# Minibinder design review: D-galactarate dehydratase

The target was D-galactarate dehydratase from Roseobacteraceae, possibly a single domain of it.

Target sequence: MAEVAPDPELTAAPPPPPAAKTQEALDTTSAAQRAAAAAPAAPEETSKLLGTTVASLGSPTEPGFWLKTPLVKTETKGRVTNKANGKSSAVTLIPIDGPATGGSRMSLPAMRLIEASLTDLTEVEVTLEG

Starting binder: QNELERALRKLGFNEYDESVRRLKWVFMLAFLKSREEALKAGIRQARFFARNEPKKARQYRRLIRELERLLAQ

Predicted complex (target, then binder):
């Protein structure tokens, strides 16, 4: 029997219930998903620094680990690193219109994983990870 | 809570605008700690939007003034 489930997809968490009002209720990621997102990139993976951006809370009802950012032109995999503490999360990078200085929107679970305040602005480094 | 909603309506913000919805979430989450924290978080977020959304900058600056007035009460 050769069954090995891949780690959960970065965006595969279920949506929060409609009544969710706390960060705990809004974060529907599993411990396995959080561990996978927090794990450093494999040594064989290439990475490319895209730059820094100021992240603020995106829609907390959109589940999973993502960053909506002007730093990419296509949806791709990457990583955000909180410059204040060095903690990072793998994320789906989703393009948005606007100048590179216009800031980015981060999912609630990704902000929690990198210990960024949900109600504050946080400078992060963004890398492509392929 | 009602203070932000009243301010947004008074100042003519579109409640379906993504930035407005995000501001409301930030405010509500901070309000779980205190009214003071919520007003401060709202001001920080509105300042960022004023800097980065030129077409709405005046509207966000008016919101900032209103939230600062409420914080001083």
């Amino acid at each position: 029997m050769a069954e090995v489930a891949p780690d959960p997809e970065l965006t595969a968490a279920p949506p929060p219930p409609p009544a969710a009002k706390t960060q705990e209720a809004l974060d529907t990621t599993s411990a396995a998903q959080r561990a996978a997102a927090a794990a450093p990139a494999a040594p064989e993976e290439t990475s490319k620094l895209l730059g820094t951006t100021v992240a603020s809370l995106g829609s907390p009802t959109e589940p999973g680990f993502w960053l909506k950012t002007p730093l990419v032109k296509t949806e791709t995999k990457g990583r955000v690193t909180n410059k204040a503490n060095g903690k990072s999360s793998a994320v789906t990078l989703i393009p948005i219109d606007g100048p590179a200085t216009g800031g980015s929107r981060m999912s609630l679970p990704a902000m929690r994983l990198i210990e960024a305040s949900l109600t504050d602005l946080t400078e992060v480094e963004v890398t492509l990870e392929g | 809570q009602n203070e932000l909603e009243r301010a947004l309506r008074k100042l003519g913000f579109n409640e379906y605008d993504e930035s407005v919805r995000r501001l409301k979430w930030v405010f509500m989450l901070a309000f779980l700690k205190s009214r003071e924290e919520a007003l401060k978080a709202g001001i920080r977020q509105a300042r960022f939007f004023a800097r980065n959304e030129p077409k709405k900058a005046r509207q966000y600056r008016r919101l900032i003034r209103e939230l600062e007035r409420l914080l001083a009460q």

All structures and binding outcomes here were computed predictions, and none was measured.

## Step 1: Arg44Tyr and Gln45Glu

Versus the starting design, the first parent, the Arg44Tyr and Gln45Glu variant was predicted to bind far worse. On binder helix 3, Arg44 had formed a salt bridge with target Asp120 and a hydrogen bond to the Thr119 backbone, while Gln45 had hydrogen-bonded to target Ser56. The variant could not be placed reliably. Removing a positive charge and adding a negative one near Asp120 probably hurt, though the two effects were not separated.

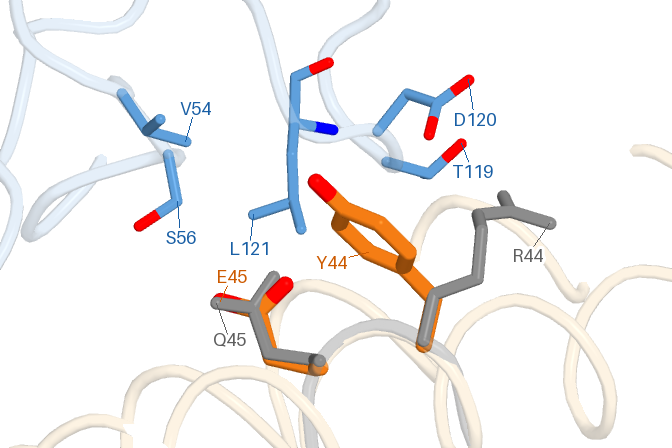
Arg44Tyr and Gln45Glu overlaid on the parent's pose, with old side chains in gray, new ones in orange and target residues, including Ser56, Thr119 and Asp120, in blue. These views use one predicted model apiece and draw its polar contacts as dashes; the text counts only contacts that most of the models share.

## Step 2: Phe48Arg

Given Phe48Arg, the binder was expected to bind far worse. Phe48, on helix 3, had rested against target Val54, Gly103 and Leu121, and with arginine no dependable binding mode emerged. A long, charged side chain seemed ill suited to this largely nonpolar patch.

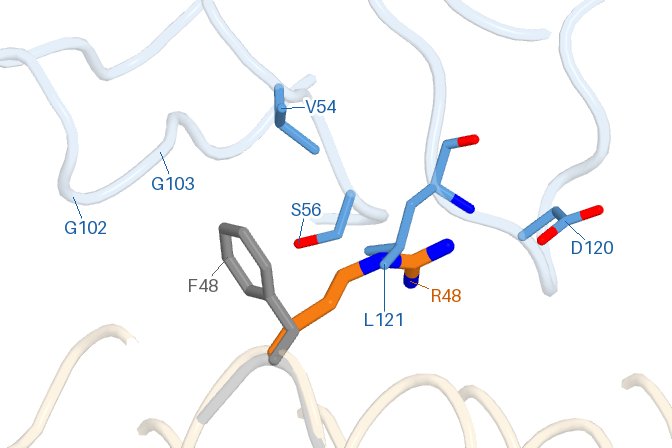
Phe48Arg overlaid on the parent's pose, near target Val54, Gly103 and Leu121.

## Step 3: Phe48Gln and Leu70Arg

The binder bearing Phe48Gln and Leu70Arg was modelled as holding the target less well than the parent. Gln48 only grazed target Gly102 and Leu121. Binder Asn52 gained a hydrogen bond to the Gly102 backbone, but binder Glu18 stopped packing against target Arg105. Position 70, on helix 4, had no stable target contact with either residue. Thinner packing may have mattered in this background, although an indirect effect of Arg70 remained possible.

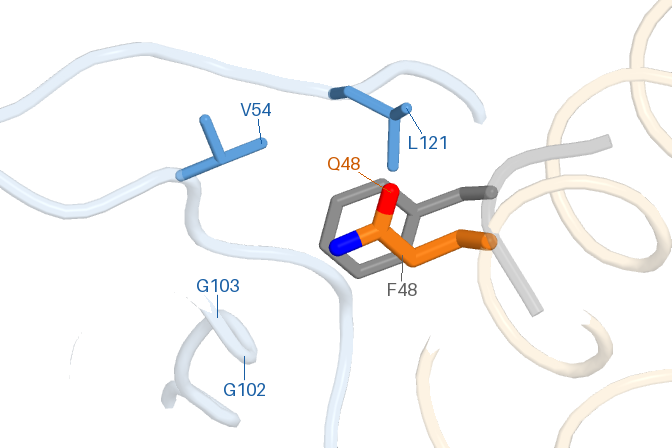
Phe48Gln beside target Val54, Gly102 and Leu121.

## Step 4: Ala30Ser and Arg44Tyr

Where Ala30Ser and Arg44Tyr were made, predicted affinity fell steeply. Ala30, on binder helix 2, had sat against target Thr119, whose backbone binder Arg44 also held. The variant gave no trustworthy complex. Losing the arginine's bonds was again a plausible cause, but a hydroxyl at position 30 could have contributed.

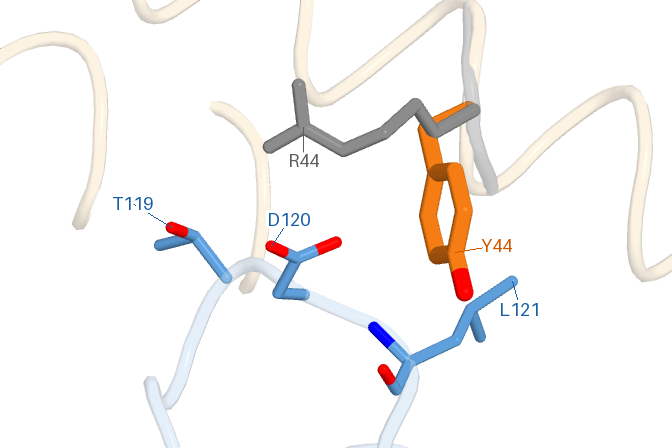
Arg44Tyr overlaid on the parent's pose, near target Thr119, Asp120 and Leu121.

## Step 5: Leu29Phe

Computed binding by the Leu29Phe variant surpassed that of the parent. Leucine at this helix 2 position had packed only against target Leu118. Phenylalanine kept that contact and also reached target Gln23, Leu26, Leu57 and Leu108, while binder Trp25 gained packing against target Lys21. The larger ring appeared to fill a leucine-rich hollow that had been partly empty. This variant became the parent.

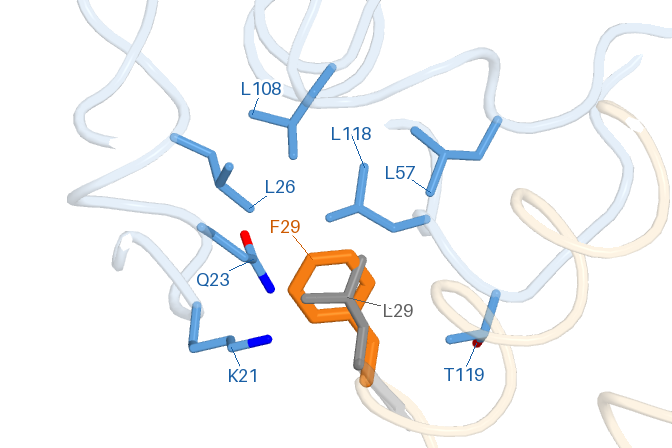
Leu29Phe among target Gln23, Leu26, Leu57, Leu108 and Leu118.

## Step 6: Ala30Thr and Asn52Ser

Against the new parent, Ala30Thr with Asn52Ser was predicted to bind far worse. Thr30 still touched target Thr119, and Ser52, on helix 3, still touched target Gly102. However, binder Val26 lost its contact with target Leu57, and binder Arg44 lost its hydrogen bond to the Thr119 backbone. The branched threonine may have wedged the surfaces apart, though neither substitution was tested alone.

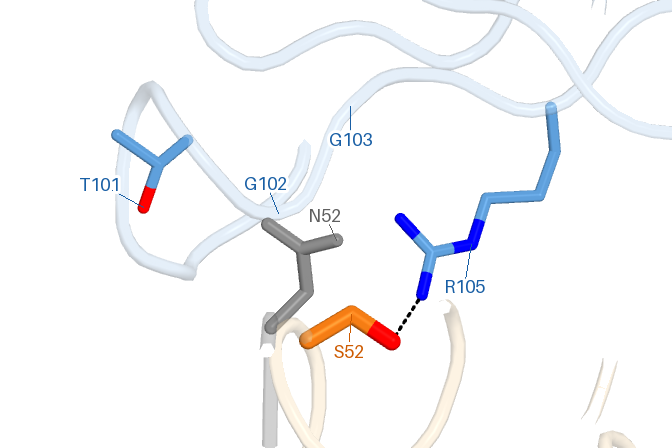
Asn52Ser beside target Thr101, Gly102 and Gly103.

## Step 7: Glu18Asp and Ala30Leu

With Glu18Asp and Ala30Leu, the binder was expected to bind much more weakly. In the parent, Glu18 on helix 2 lay near the like charge of target Glu62, and Ala30 met target Thr119. The variant's placement was too uncertain to read contacts from. Crowding by leucine would have fitted step 6, but the shorter acid at position 18 could not be cleared of blame.

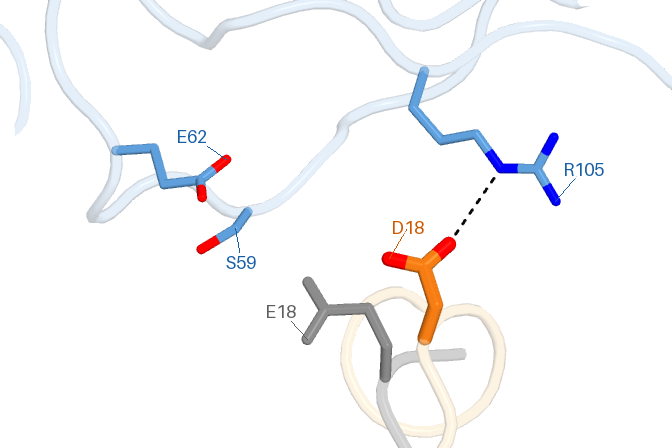
Glu18Asp near target Ser59, Glu62 and Arg105.

## Step 8: Trp25Tyr

The binder bearing Trp25Tyr was predicted to hold the target about as well as the parent. Tyrosine preserved this helix 2 position's packing against target Leu26 and Pro60 but gave up Lys21. A single aromatic ring seemed to cover the important surface. The parent kept Trp25.

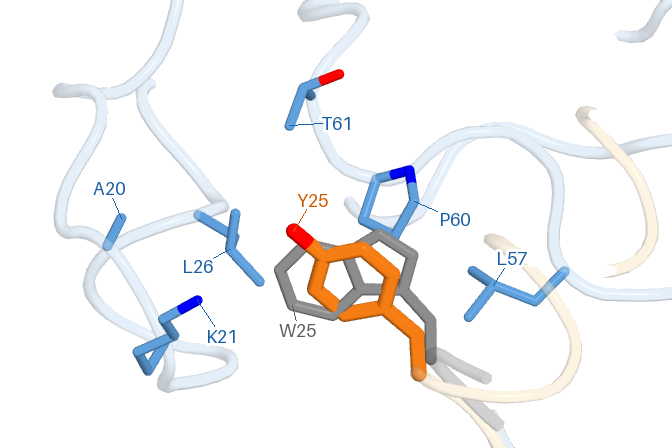
Trp25Tyr beside target Lys21, Leu26 and Pro60.

## Step 9: Ala30Leu and Asn52Gln

Where Ala30Leu and Asn52Gln were introduced, modelled affinity dropped sharply. The original residues had contacted target Thr119 and Gly102, respectively, and the variant found no convincing position on the target. Leucine at position 30 was shared with step 7, which strengthened the suspicion that there was little room beside Thr119.

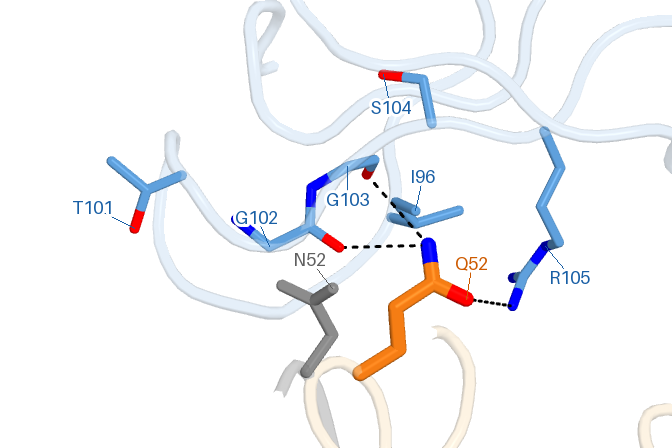
Asn52Gln near target Gly102, Gly103 and Arg105.

## Step 10: Trp25Tyr and Met28Glu

Predicted binding by the Trp25Tyr and Met28Glu variant trailed that of the parent. Met28, on helix 2, had lain against target Lys21, whereas Glu28 made no lasting contact despite its complementary charge. Tyr25 kept only target Pro60, losing Lys21 and Leu26. Because Trp25Tyr alone had been about neutral, the loss pointed to Met28Glu, by itself or in combination with the smaller ring.

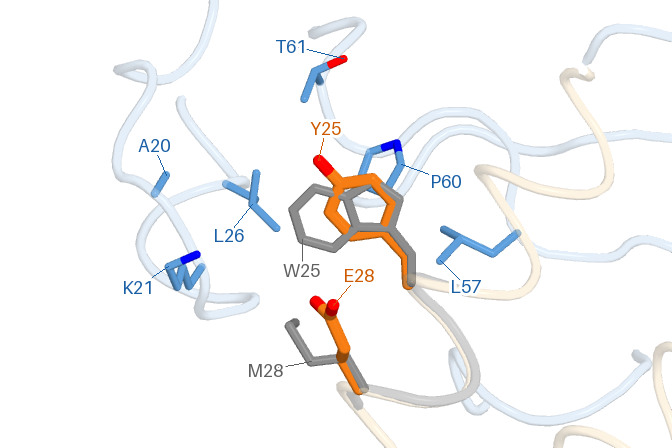
Trp25Tyr and Met28Glu beside target Lys21, Leu26 and Pro60.

## Step 11: Met28Gly and Phe48Glu

Versus the parent, Met28Gly with Phe48Glu was computed to bind far worse. The substitutions removed the methionine that met target Lys21 and the ring that covered target Val54, Ser56, Gly103 and Leu121. No reliable complex resulted. Glycine could have loosened helix 2, and a charge at position 48 may have been unwelcome, as in step 2.

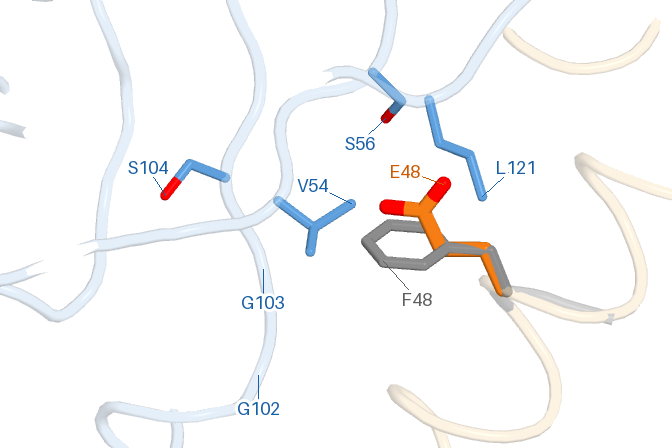
Phe48Glu overlaid on the parent's pose, near target Val54, Ser56, Gly103 and Leu121.

## Step 12: Val26Leu and Gln45Ser

Given Val26Leu and Gln45Ser, the binder was expected to bind far less well. Val26, on helix 2, had fitted against target Leu57 and Thr119, while Gln45 in this parent only brushed target Ser56, Thr119, Asp120 and Leu121. Leucine may have overfilled the valine's space, but without a dependable model of the complex the cause stayed open.

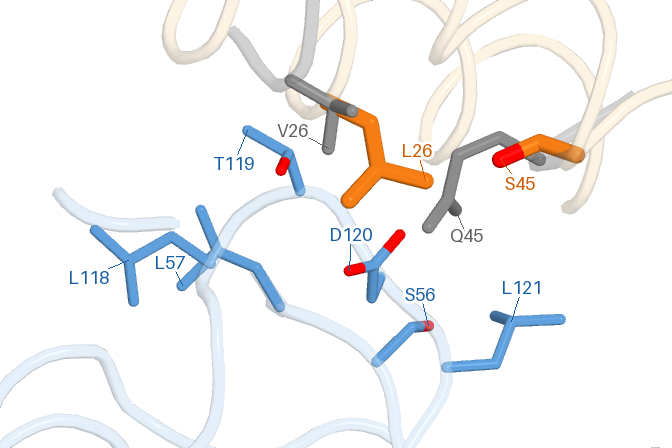
Val26Leu and Gln45Ser near target Ser56, Leu57 and Thr119.

## Step 13: Arg22His

The binder bearing Arg22His was modelled as holding the target far more weakly than the parent. Arg22, on helix 2, had hydrogen-bonded to target Ser56 and the Leu57 backbone, and packed against Gly58 and Arg105 despite the latter's like charge. Histidine instead touched target Gly58 and Ser59 and bonded to the Ser59 backbone, while binder Phe49 picked up Arg105. These contacts apparently could not replace those afforded by arginine's reach and multiple hydrogen-bond donors.

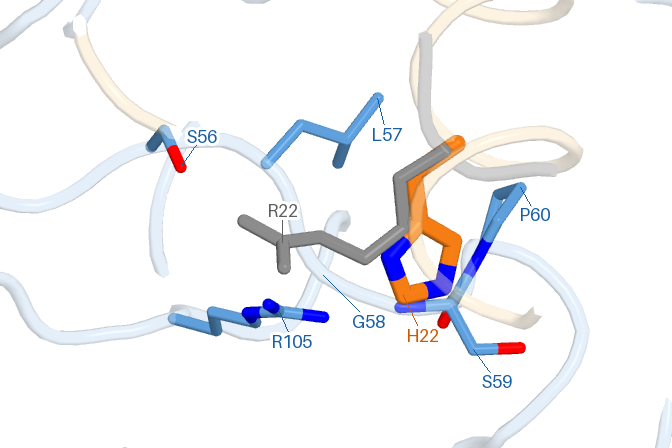
Arg22His beside target Ser56, Leu57, Gly58, Ser59 and Arg105.

## Step 14: Gln45Asn and Phe48Gln

Where Gln45Asn and Phe48Gln were made, predicted affinity climbed. Asn45 replaced glancing contacts with a hydrogen bond to the target's Thr119 backbone. Gln48 packed against target Val54 and Leu121 and bonded to the Gly102 backbone, although the ring's contacts with Ser56 and Gly103 were gone and binder Asn52 no longer packed against Gly102.

Phe48Gln had been part of a loss in step 3, with a different partner and before Phe29 was present. Its value therefore may have depended on context, and neither substitution could take sole credit. Both were carried forward.

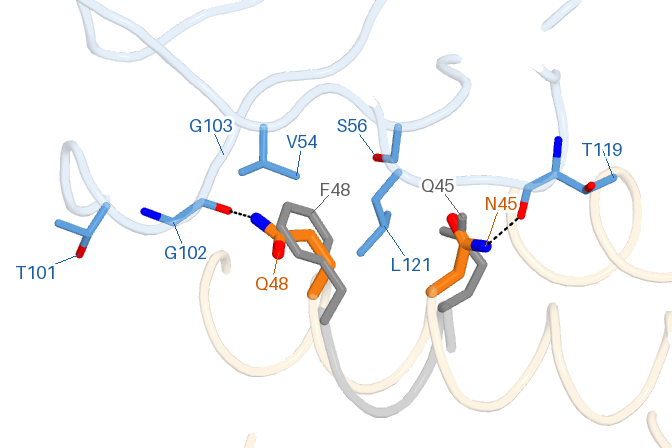
Gln45Asn and Phe48Gln among target Val54, Gly102, Thr119 and Leu121.

## Step 15: Glu18Leu and Arg44Phe

Computed binding by the Glu18Leu and Arg44Phe variant fell far behind that of the new parent. Glu18, though near target Glu62, had formed a salt bridge with target Arg105, and Arg44 had held target Asp120 and the Thr119 backbone. Nonpolar side chains could supply none of these bonds, which plausibly explained why the variant had no well-defined placement.

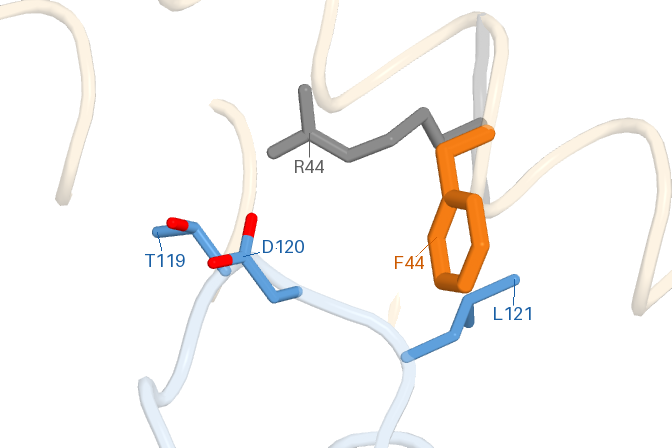
Arg44Phe overlaid on the parent's pose, near target Thr119, Asp120 and Leu121.

## Step 16: Phe31Ala and Asn52Gln

Versus the parent, Phe31Ala with Asn52Gln was predicted to bind better. Asn52 had only skimmed the target loop around Gly102, and the longer glutamine settled against that glycine, while binder Gln48 lost its packing with target Val54. Position 31, on helix 2, had no persistent target contact before or after. The contacts explained the gain only partly, and Ala31 may have acted indirectly.

Both substitutions entered the parent. The tolerance of Gln52 here also made Ala30Leu the likelier culprit in step 9.

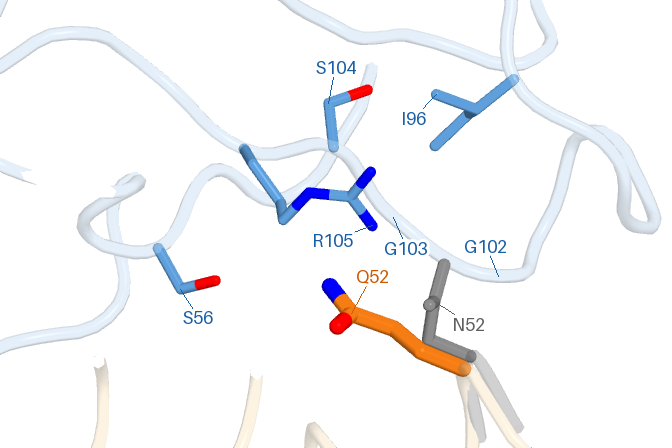
Asn52Gln near target Ile96, Gly102, Gly103 and Arg105.

## Step 17: Phe29Leu and Gln48Arg

With Phe29Leu and Gln48Arg, the binder was expected to bind far worse. The pair withdrew the ring from the target's leucine-rich hollow and put a charge where Gln48 had met target Leu121. No credible complex was obtained. Steps 2 and 5 suggested that both substitutions contributed.

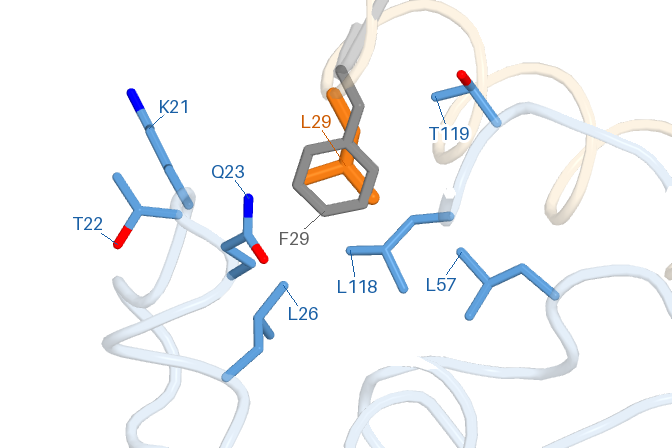
Phe29Leu among target Gln23, Leu26, Leu57 and Leu118.

## Step 18: Trp25Pro

The binder bearing Trp25Pro was predicted to hold the target far less well than the parent. Packing against target Lys21, Leu26 and Pro60 gave way to a contact with Gly58, and the binder shifted. Its Arg22 lost the hydrogen bonds to target Ser56 and Leu57, and its Glu18 moved away from target Glu62. Proline lacks both an aromatic face and a backbone amide hydrogen, so it may have distorted helix 2 as well as removing packing.

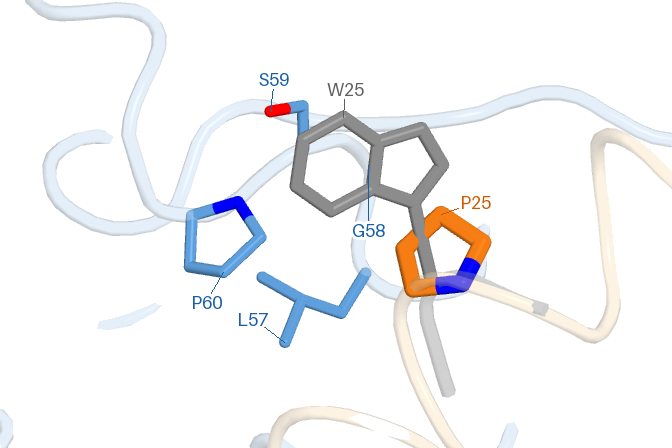
Trp25Pro with the parent overlaid on the new pose, near target Leu57, Gly58 and Pro60.

## Step 19: Trp25Phe

Where Trp25Phe was made, modelled affinity was roughly preserved. Like tyrosine in step 8, phenylalanine kept target Leu26 and Pro60 and let go of Lys21, again suggesting that the lysine contact was dispensable for this residue. The parent was retained.

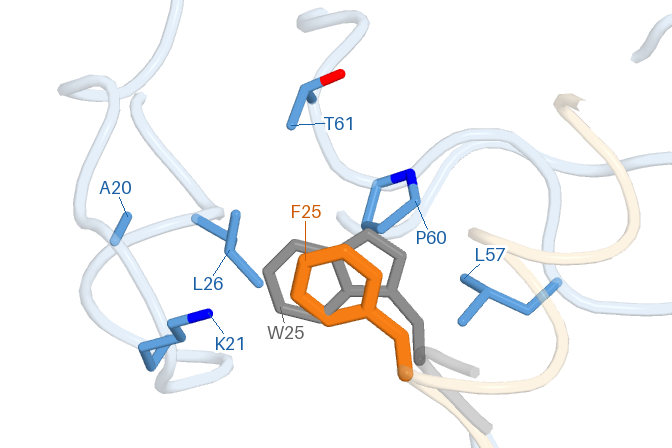
Trp25Phe beside target Lys21, Leu26 and Pro60.

## The final design

The best design came from step 16 and carried Leu29Phe, Phe31Ala, Gln45Asn, Phe48Gln and Asn52Gln. It was predicted to bind far better than the starting binder, with a confidently modelled interface.

Final sequence: QNELERALRKLGFNEYDESVRRLKWVFMFAALKSREEALKAGIRNARQFARQEPKKARQYRRLIRELERLLAQ

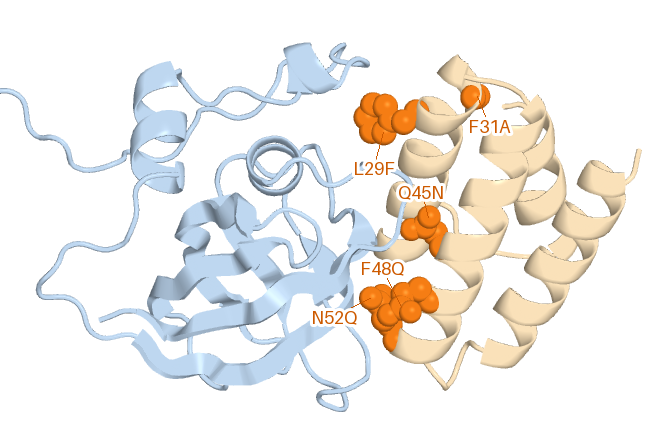
The whole final complex, with the target in pale blue, the binder in pale orange and side chains that differ from the start as orange spheres.

## What the predictions favored

Binder helix 2 supplied most of the nonpolar packing. The predictions favored phenylalanine over leucine at position 29, where it reached the target's Leu26, Leu57, Leu108 and Leu118; this was the only gain traced to a single substitution. At position 25, tryptophan, tyrosine and phenylalanine served about equally against target Leu26 and Pro60. Compact Val26 and Ala30 appeared best left alone beside target Thr119, as did Met28, although all three were changed only in paired substitutions.

Polar anchors surrounded that packing, many of them on the target's backbone. Binder Arg22 held target Ser56 and the Leu57 backbone, and binder Glu18 paired with target Arg105. On helix 3, Arg44 bridged to target Asp120 and, with Asn45, bonded to the Thr119 backbone. Neutral side chains suited the rest of that helix: position 48 accepted phenylalanine or, alongside Asn45, glutamine against target Leu121, and Gln52 reached target Gly102.

The predictions argued most directly against histidine at binder position 22, proline at 25 and arginine at 48. Paired substitutions also counselled against anything larger than alanine at 30, glycine or glutamate at 28, glutamate at 48, and an aromatic ring in place of Arg44.